Antibody variants against a flavodoxin domain-containing protein

The surface this antibody Fv covers is a patchwork of helices and loops on a flavodoxin domain-containing protein from Anaerolineae, mixing charged side chains, aromatic rings and exposed backbone. All structures and binding outcomes here are computed, not measured.

Target sequence: MTYRILIAYASKYGATAEIARKIGEILSESGLKVTVLAADKVTDVTPFDAVVLGSAVYGGSWRKEAVQFLEDYQASLTKIPIWLFSSGPMGVGNPATLTQGWHFPSAQLPIANHIHARDIALFNGVLDVDKLSFIEKQVIKEFQSPSGDFRDWNAIRNWAVSIAVSLRPEVAE

Starting design: VH: QVQLVQSGAEVKKPGASVKVSCKASGYTFTDYFMHWVRQAPGQGLEWMGYINPRKGRAKYNEKFKGKATMTSDTSASTAYMELSSLRSDDTAVYYCAREGDDGESMGYWGQGTTVTVSS VL: DIVMTQSPSTLSASVGDRVTITCKASQSVDYLLAWYQQKPGKAPKLLISDASSLQSGVPSRFSGSGSGTEFTLTISSLQPDDFATYFCQQHFDHLYTFGQGTKLEIK

The two are predicted to dock like this:
Amino acid sequence: MTYRILIAYASKYGATAEIARKIGEILSESGLKVTVLAADKVTDVTPFDAVVLGSAVYGGSWRKEAVQFLEDYQASLTKIPIWLFSSGPMGVGNPATLTQGWHFPSAQLPIANHIHARDIALFNGVLDVDKLSFIEKQVIKEFQSPSGDFRDWNAIRNWAVSIAVSLRPEVAE
Amino acid sequence: QVQLVQSGAEVKKPGASVKVSCKASGYTFTDYFMHWVRQAPGQGLEWMGYINPRKGRAKYNEKFKGKATMTSDTSASTAYMELSSLRSDDTAVYYCAREGDDGESMGYWGQGTTVTVSS
Amino acid sequence: DIVMTQSPSTLSASVGDRVTITCKASQSVDYLLAWYQQKPGKAPKLLISDASSLQSGVPSRFSGSGSGTEFTLTISSLQPDDFATYFCQQHFDHLYTFGQGTKLEIK
Repeated sequence: MTYRILIAYASKYGATAEIARKIGEILSESGLKVTVLAADKVTDVTPFDAVVLGSAVYGGSWRKEAVQFLEDYQASLTKIPIWLFSSGPMGVGNPATLTQGWHFPSAQLPIANHIHARDIALFNGVLDVDKLSFIEKQVIKEFQSPSGDFRDWNAIRNWAVSIAVSLRPEVAE
Repeated sequence: QVQLVQSGAEVKKPGASVKVSCKASGYTFTDYFMHWVRQAPGQGLEWMGYINPRKGRAKYNEKFKGKATMTSDTSASTAYMELSSLRSDDTAVYYCAREGDDGESMGYWGQGTTVTVSS
Repeated sequence: DIVMTQSPSTLSASVGDRVTITCKASQSVDYLLAWYQQKPGKAPKLLISDASSLQSGVPSRFSGSGSGTEFTLTISSLQPDDFATYFCQQHFDHLYTFGQGTKLEIK
């Protein structure tokens, strides 16, 4: 049976959309039927067997489109596996170290727990030093990093493969 | 090039309702949330809520739940805000505002619609 | 709800003065703060987003700084066009709160 997965995203400048498409590409290579769609263009999640939802993060907040997706579909999302990811403007290195352990906005933790999110990932994004939080600015000053694209495509690929493995019953067994 | 043009001033009696329109041009209407902000005479700015015009879904400041209804017509690129059961303390200027490219700050504002509620 | 408190409520100053307006949040809003200018009878105008990002067309004498709970708007050399009311506004967690405003008056 072909497993149908929705990858929904909320992106500010396109960096998060590109991550979502790459995850979709990897999951599609694993034999899943993938739909990649902006979160605010999704009208129904019930046709899908699993969901991946991601959002750009600025100032520790998800985009409204992704928050609204969680709020609108939480009842349906309790019934299927869901993975969450965040993509923030960060520099080179481990996202958890750069953000001092932050990986998900606390305001949405109750919904994430209610829907039983299988995993919550944090990825590096495109760095614009003018939009960083105070803590992020202190870290970047230490390394003198310029603006740029710091996405770790290997980390993204590995995470997508882990989702594919989780969704393949003969492999998961 | 972004323009938000609001409907004209309204004078209403207590208990009536009013529907303010905000016609958008110069951008793709469904790509940006629309906010409503009020300003009572001599007072500061007060956020009332926003609507996602793509989904027709609104989020309200708790103070205005049951008072304000926000809707949109995507074919007319127009957002609406209706106030019900008007009272004299609903007298204010009401603004629509579109988010800027950061998706949060209110970068583009309508000219305001004065609603006066008097007996 | 996050309460935004501006100080001072009214500020009297002369052309050429350097002025600072402060906005304090009741809890951290990170850098998710904007500054608006409003002249009588006009809609507000966005000056600064994300605490410090100057909007296109806004004179360079305007600057913003701060993060967490305390923010400042600075006008380095007042011009006649700058006498107005100024509002801060936070948007942490997609709830929007304006400060009460600071009226900047000619001395």

Binder residues are marked HC (heavy chain) or LC (light chain), and unmarked residues belong to the target. Numbering runs sequentially along each chain, not by an antibody scheme. Each candidate is built on the running best, initially the starting design.

Q: LC H94Q replaces a histidine that hydrogen-bonds to the W62 backbone and rests against R63, K64 and V67. Is this candidate predicted to be a stronger or weaker binder than the running best?

A: Weaker, so it is dropped. Glutamine cannot be placed reliably. It can form hydrogen bonds, but may lack the packing that a flat ring provides.

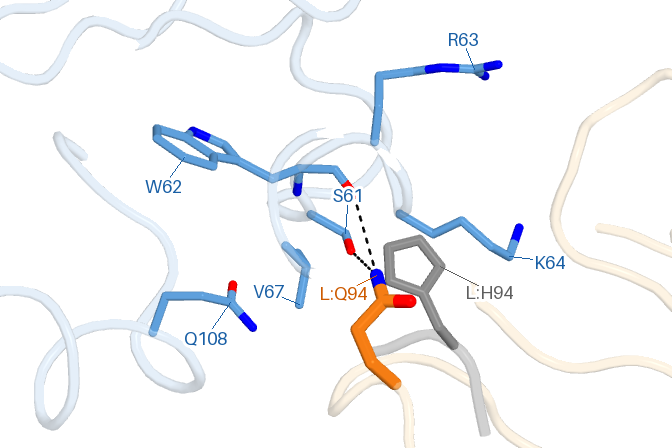
LC H94Q near W62, R63, K64 and V67, with the old side chain gray, the new one orange and target residues blue. In every panel, a dashed line is a polar contact in that particular model; the text goes by what most predictions agree on, which may be fewer bonds.

Q: LC L32 lies against G59. Claim: LC L32Y is a better binder than the running best. Agree or disagree?

A: Disagree; it is predicted to bind far worse. Its contacts are uncertain, but tyrosine may be too bulky so close to the target's backbone.

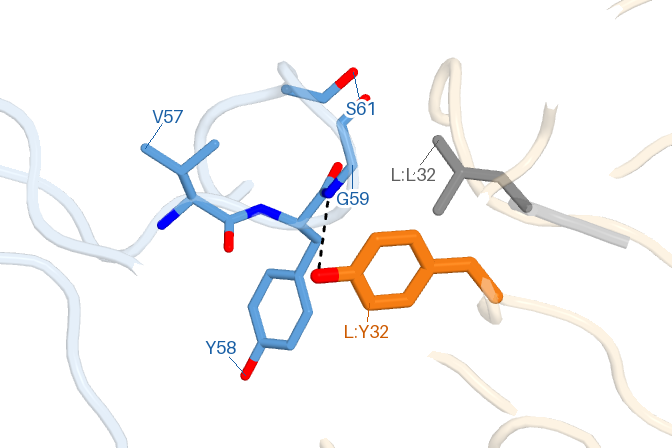
LC L32Y beside V57, Y58, G59 and S61.

Q: I only have budget for candidates that improve binding. Does LC L32R, replacing that same leucine against G59, qualify?

A: It doesn't; predicted binding goes down, and no dependable arrangement emerges. Arginine and tyrosine are both larger and more polar than leucine, suggesting that this spot suits a modest hydrophobic side chain.

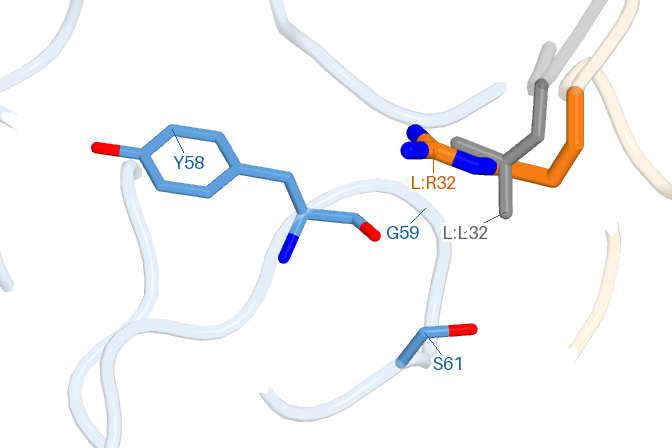
LC L32R beside Y58, G59 and S61.

Q: In what direction, if any, would LC H94E move binding, given the histidine's contacts with W62, R63, K64 and V67?

A: Sharply downward, in the prediction. Glutamate's position is unresolved. Although R63 and K64 are positive, an acid apparently cannot stand in for the ring, and charged glutamate has no side-chain hydrogen to donate.

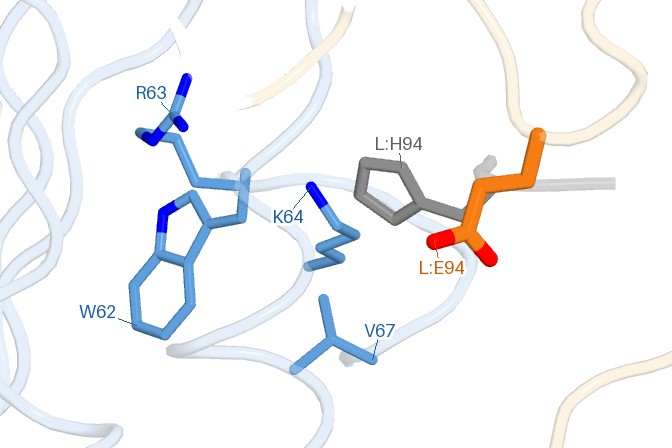
LC H94E with W62, R63, K64 and V67.

Q: LC D93S removes an aspartate that sits against A107. Is this candidate going to bind the target worse?

A: Yes, far worse by computation, with no trustworthy geometry. Contact with an alanine hardly explains so large a loss; the aspartate may help shape its own loop.

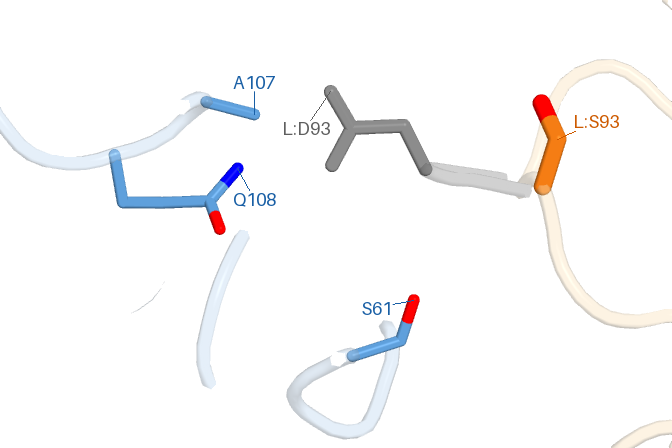
LC D93S near S61, A107 and Q108.

Q: HC F33 presses against K64 and E65. May I ask whether HC F33L is bad news for binding?

A: Yes, the prediction is very bad news. Where leucine settles is unclear, but it probably covers these long side chains less well than a broad aromatic face does.

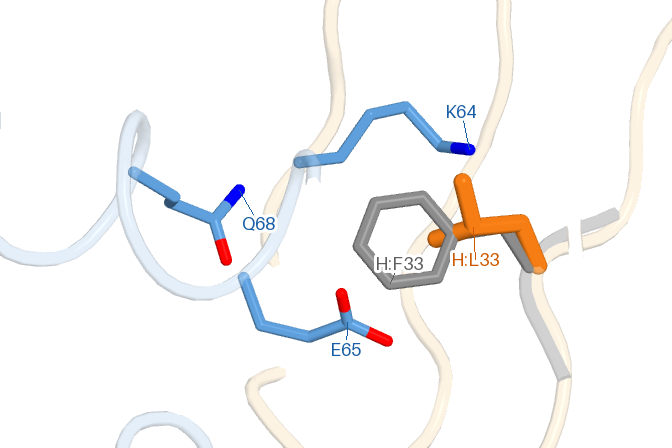
HC F33L laid onto the earlier design's pose, with K64, E65 and Q68.

Q: HC K55 touches D40 and hydrogen-bonds to Y73 and the V42 backbone. Is HC K55I a stronger or weaker binder than the running best?

A: Weaker, as modelled, so the starting design remains the running best. The new contacts are uncertain, but isoleucine's side chain cannot make lysine's hydrogen bonds, a likely cost.

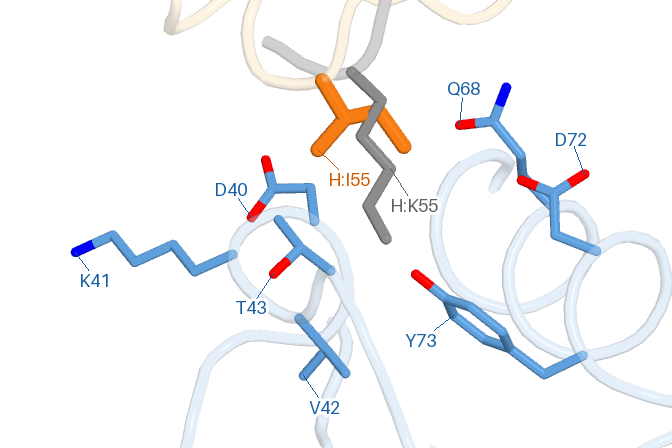
HC K55I among D40, V42, D72 and Y73.

Q: LC D30 rests on G59. Claim: LC D30N binds better than the running best. Agree or disagree?

A: Agree, it is predicted to bind better and becomes the running best. Asparagine still rests on G59, so the contacts do not explain the gain. A neutral amide may be easier than a charge to hold against this loop.

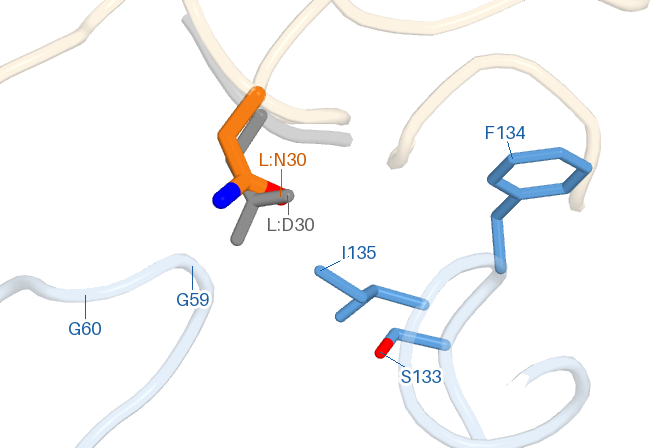
LC D30N near G59, G60, S133 and F134.

Q: HC M106 has no lasting contact with the target. If I can only afford improvements, does HC M106L qualify?

A: It doesn't; computed binding falls steeply, and methionine stays. Leucine makes no lasting contact either, yet the binder sits differently. Methionine may support the HC's third binding loop from behind.

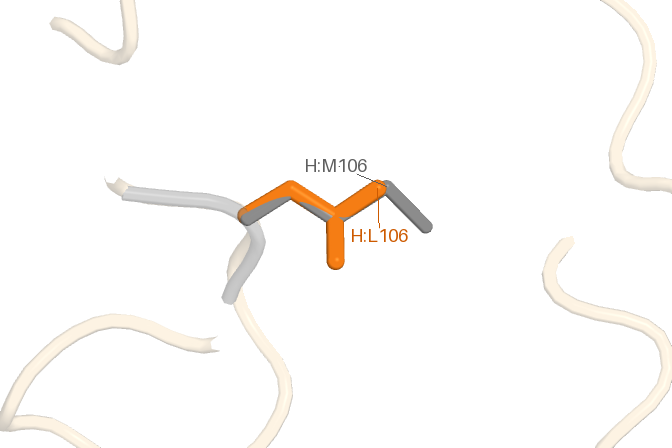
HC M106L, with the old binder laid onto the new pose and no target residue close enough to draw.

Q: HC D102 only grazes K12 and R63. In what direction, if any, would HC D102W move binding?

A: Far downward, by prediction, so it is set aside. Tryptophan has no reliable placement. Adding bulk while removing a negative charge near these positive residues plausibly hurts.

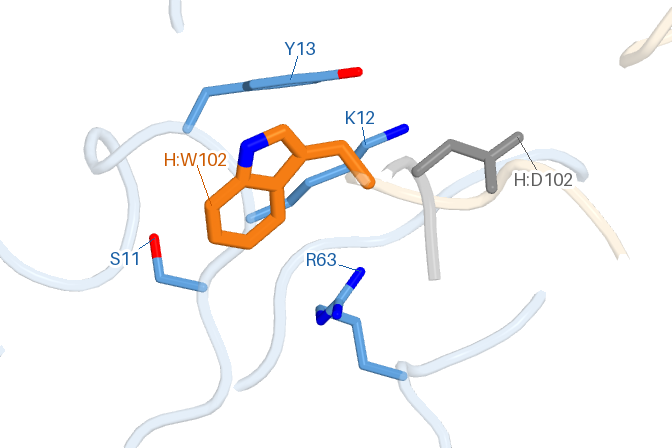
HC D102W laid onto the earlier design's pose, with K12, Y13 and R63.

Q: HC E104 forms a salt bridge with K64 in the starting design, but has no consistent partner in the running best. Is HC E104D going to bind worse?

A: No, it is expected to bind better, and it joins LC D30N in the running best. Aspartate forms salt bridges with K12 and R63, while LC Y31 loses contact with S133. The shorter side chain probably holds the same charge in a more useful place.

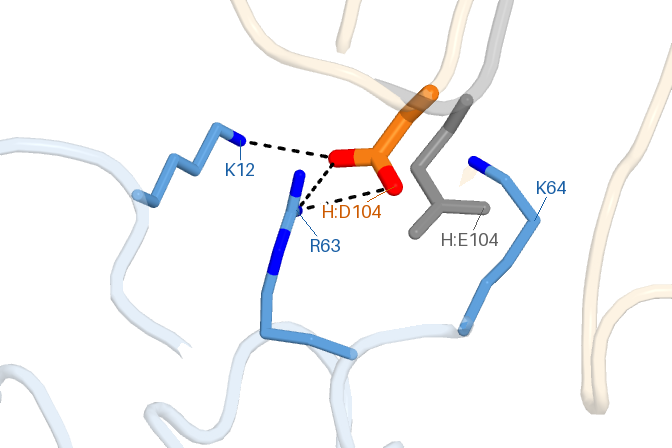
HC E104D with K12, R63 and K64.

Q: If you don't mind my asking, is LC D93I, replacing the aspartate against A107, bad news for binding?

A: Yes, predicted binding is far worse, and aspartate stays. Isoleucine only brushes A107. The LC F92 backbone gains a hydrogen bond to S61, but LC H94 loses its packing with R63 and a hydrogen bond it has to the K64 backbone in the running best. With serine also faring poorly, aspartate may be what keeps this loop aligned.

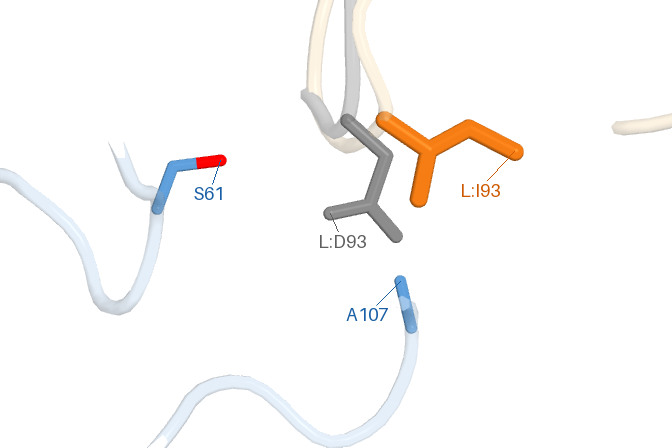
LC D93I near S61 and A107.

Q: HC Y50 leans on K64. Is HC Y50E a stronger or weaker binder than the running best?

A: Much weaker in the prediction, so it is not kept. Glutamate does form a salt bridge with K64, HC R57 gains one with E71, and LC Y96 hydrogen-bonds to K64. However, HC E99 comes close to the like-charged E65, and LC H94 loses its bond to the K64 backbone. The new pairings apparently cannot repay these costs and the loss of aromatic packing.

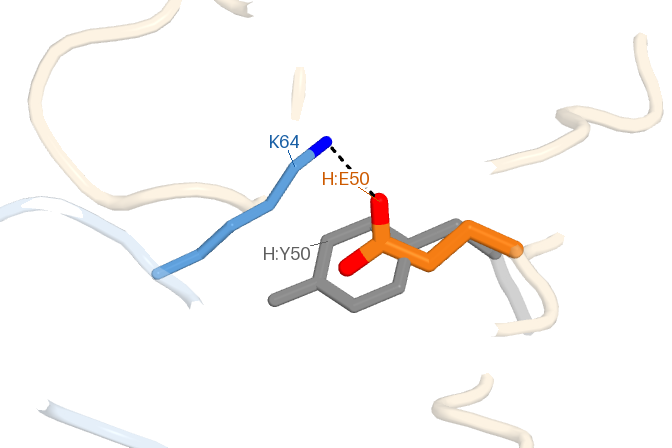
HC Y50E beside K64.

Q: LC Y31 contacts Y58 and G59 and hydrogen-bonds to the G59 backbone. Claim: LC Y31F binds better than the running best. Agree or disagree?

A: Agree, modelled binding improves, and the replacement is kept. Phenylalanine nestles against Y13, Y58 and K131. HC F33 gains contact with D40, while HC R54 gives up its packing and salt bridge there and touches T43. LC L32 leaves G59, and HC E99 nears the like-charged E65. Losing the hydroxyl may free the ring to settle among aromatic neighbors, though so many shifts leave the cause uncertain.

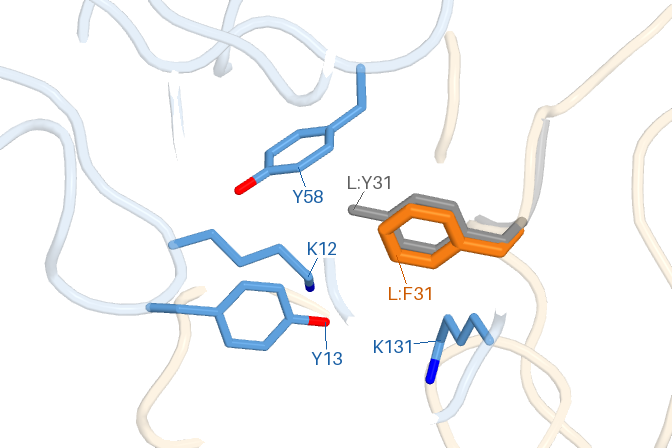
LC Y31F with K12, Y13, Y58 and K131, the old binder laid onto the new pose.

The best design overall carries LC D30N/Y31F and HC E104D. It is predicted to bind far better than the start, and its interface is modelled with moderate confidence.

Final design: VH: QVQLVQSGAEVKKPGASVKVSCKASGYTFTDYFMHWVRQAPGQGLEWMGYINPRKGRAKYNEKFKGKATMTSDTSASTAYMELSSLRSDDTAVYYCAREGDDGDSMGYWGQGTTVTVSS VL: DIVMTQSPSTLSASVGDRVTITCKASQSVNFLLAWYQQKPGKAPKLLISDASSLQSGVPSRFSGSGSGTEFTLTISSLQPDDFATYFCQQHFDHLYTFGQGTKLEIK

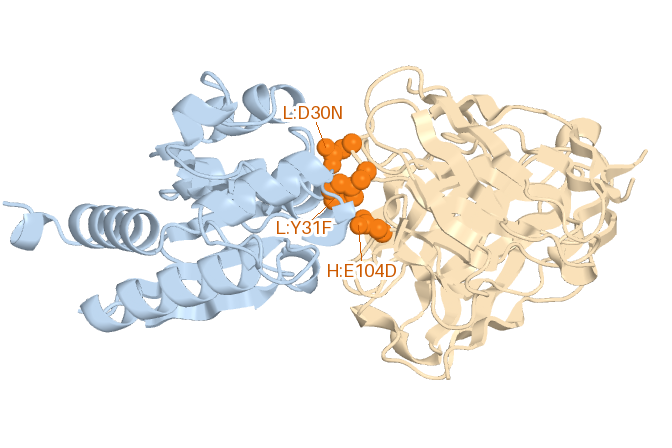
The whole final complex, with the target pale blue, the binder pale orange and side chains that differ from the start as orange spheres.

The predictions favor rings around the target's K64: HC F33, HC Y50 and LC H94, with HC E99 supplying a salt bridge. They favor short acids at HC positions 102 and 104, facing K12 and R63, and lysine at HC 55, which reaches the V42 backbone and, like HC R57, pairs with D72 in the final design. Near Y58 and G59, they prefer a neutral amide at LC 30, phenylalanine at LC 31 and leucine at LC 32.

They disfavor larger, more polar residues at LC 32, bulk in place of the acid at HC 102, and trading a ring beside K64 for glutamate, however complementary the charge looks. They also favor keeping LC D93 and HC M106, whose sparse target contacts understate their apparent importance.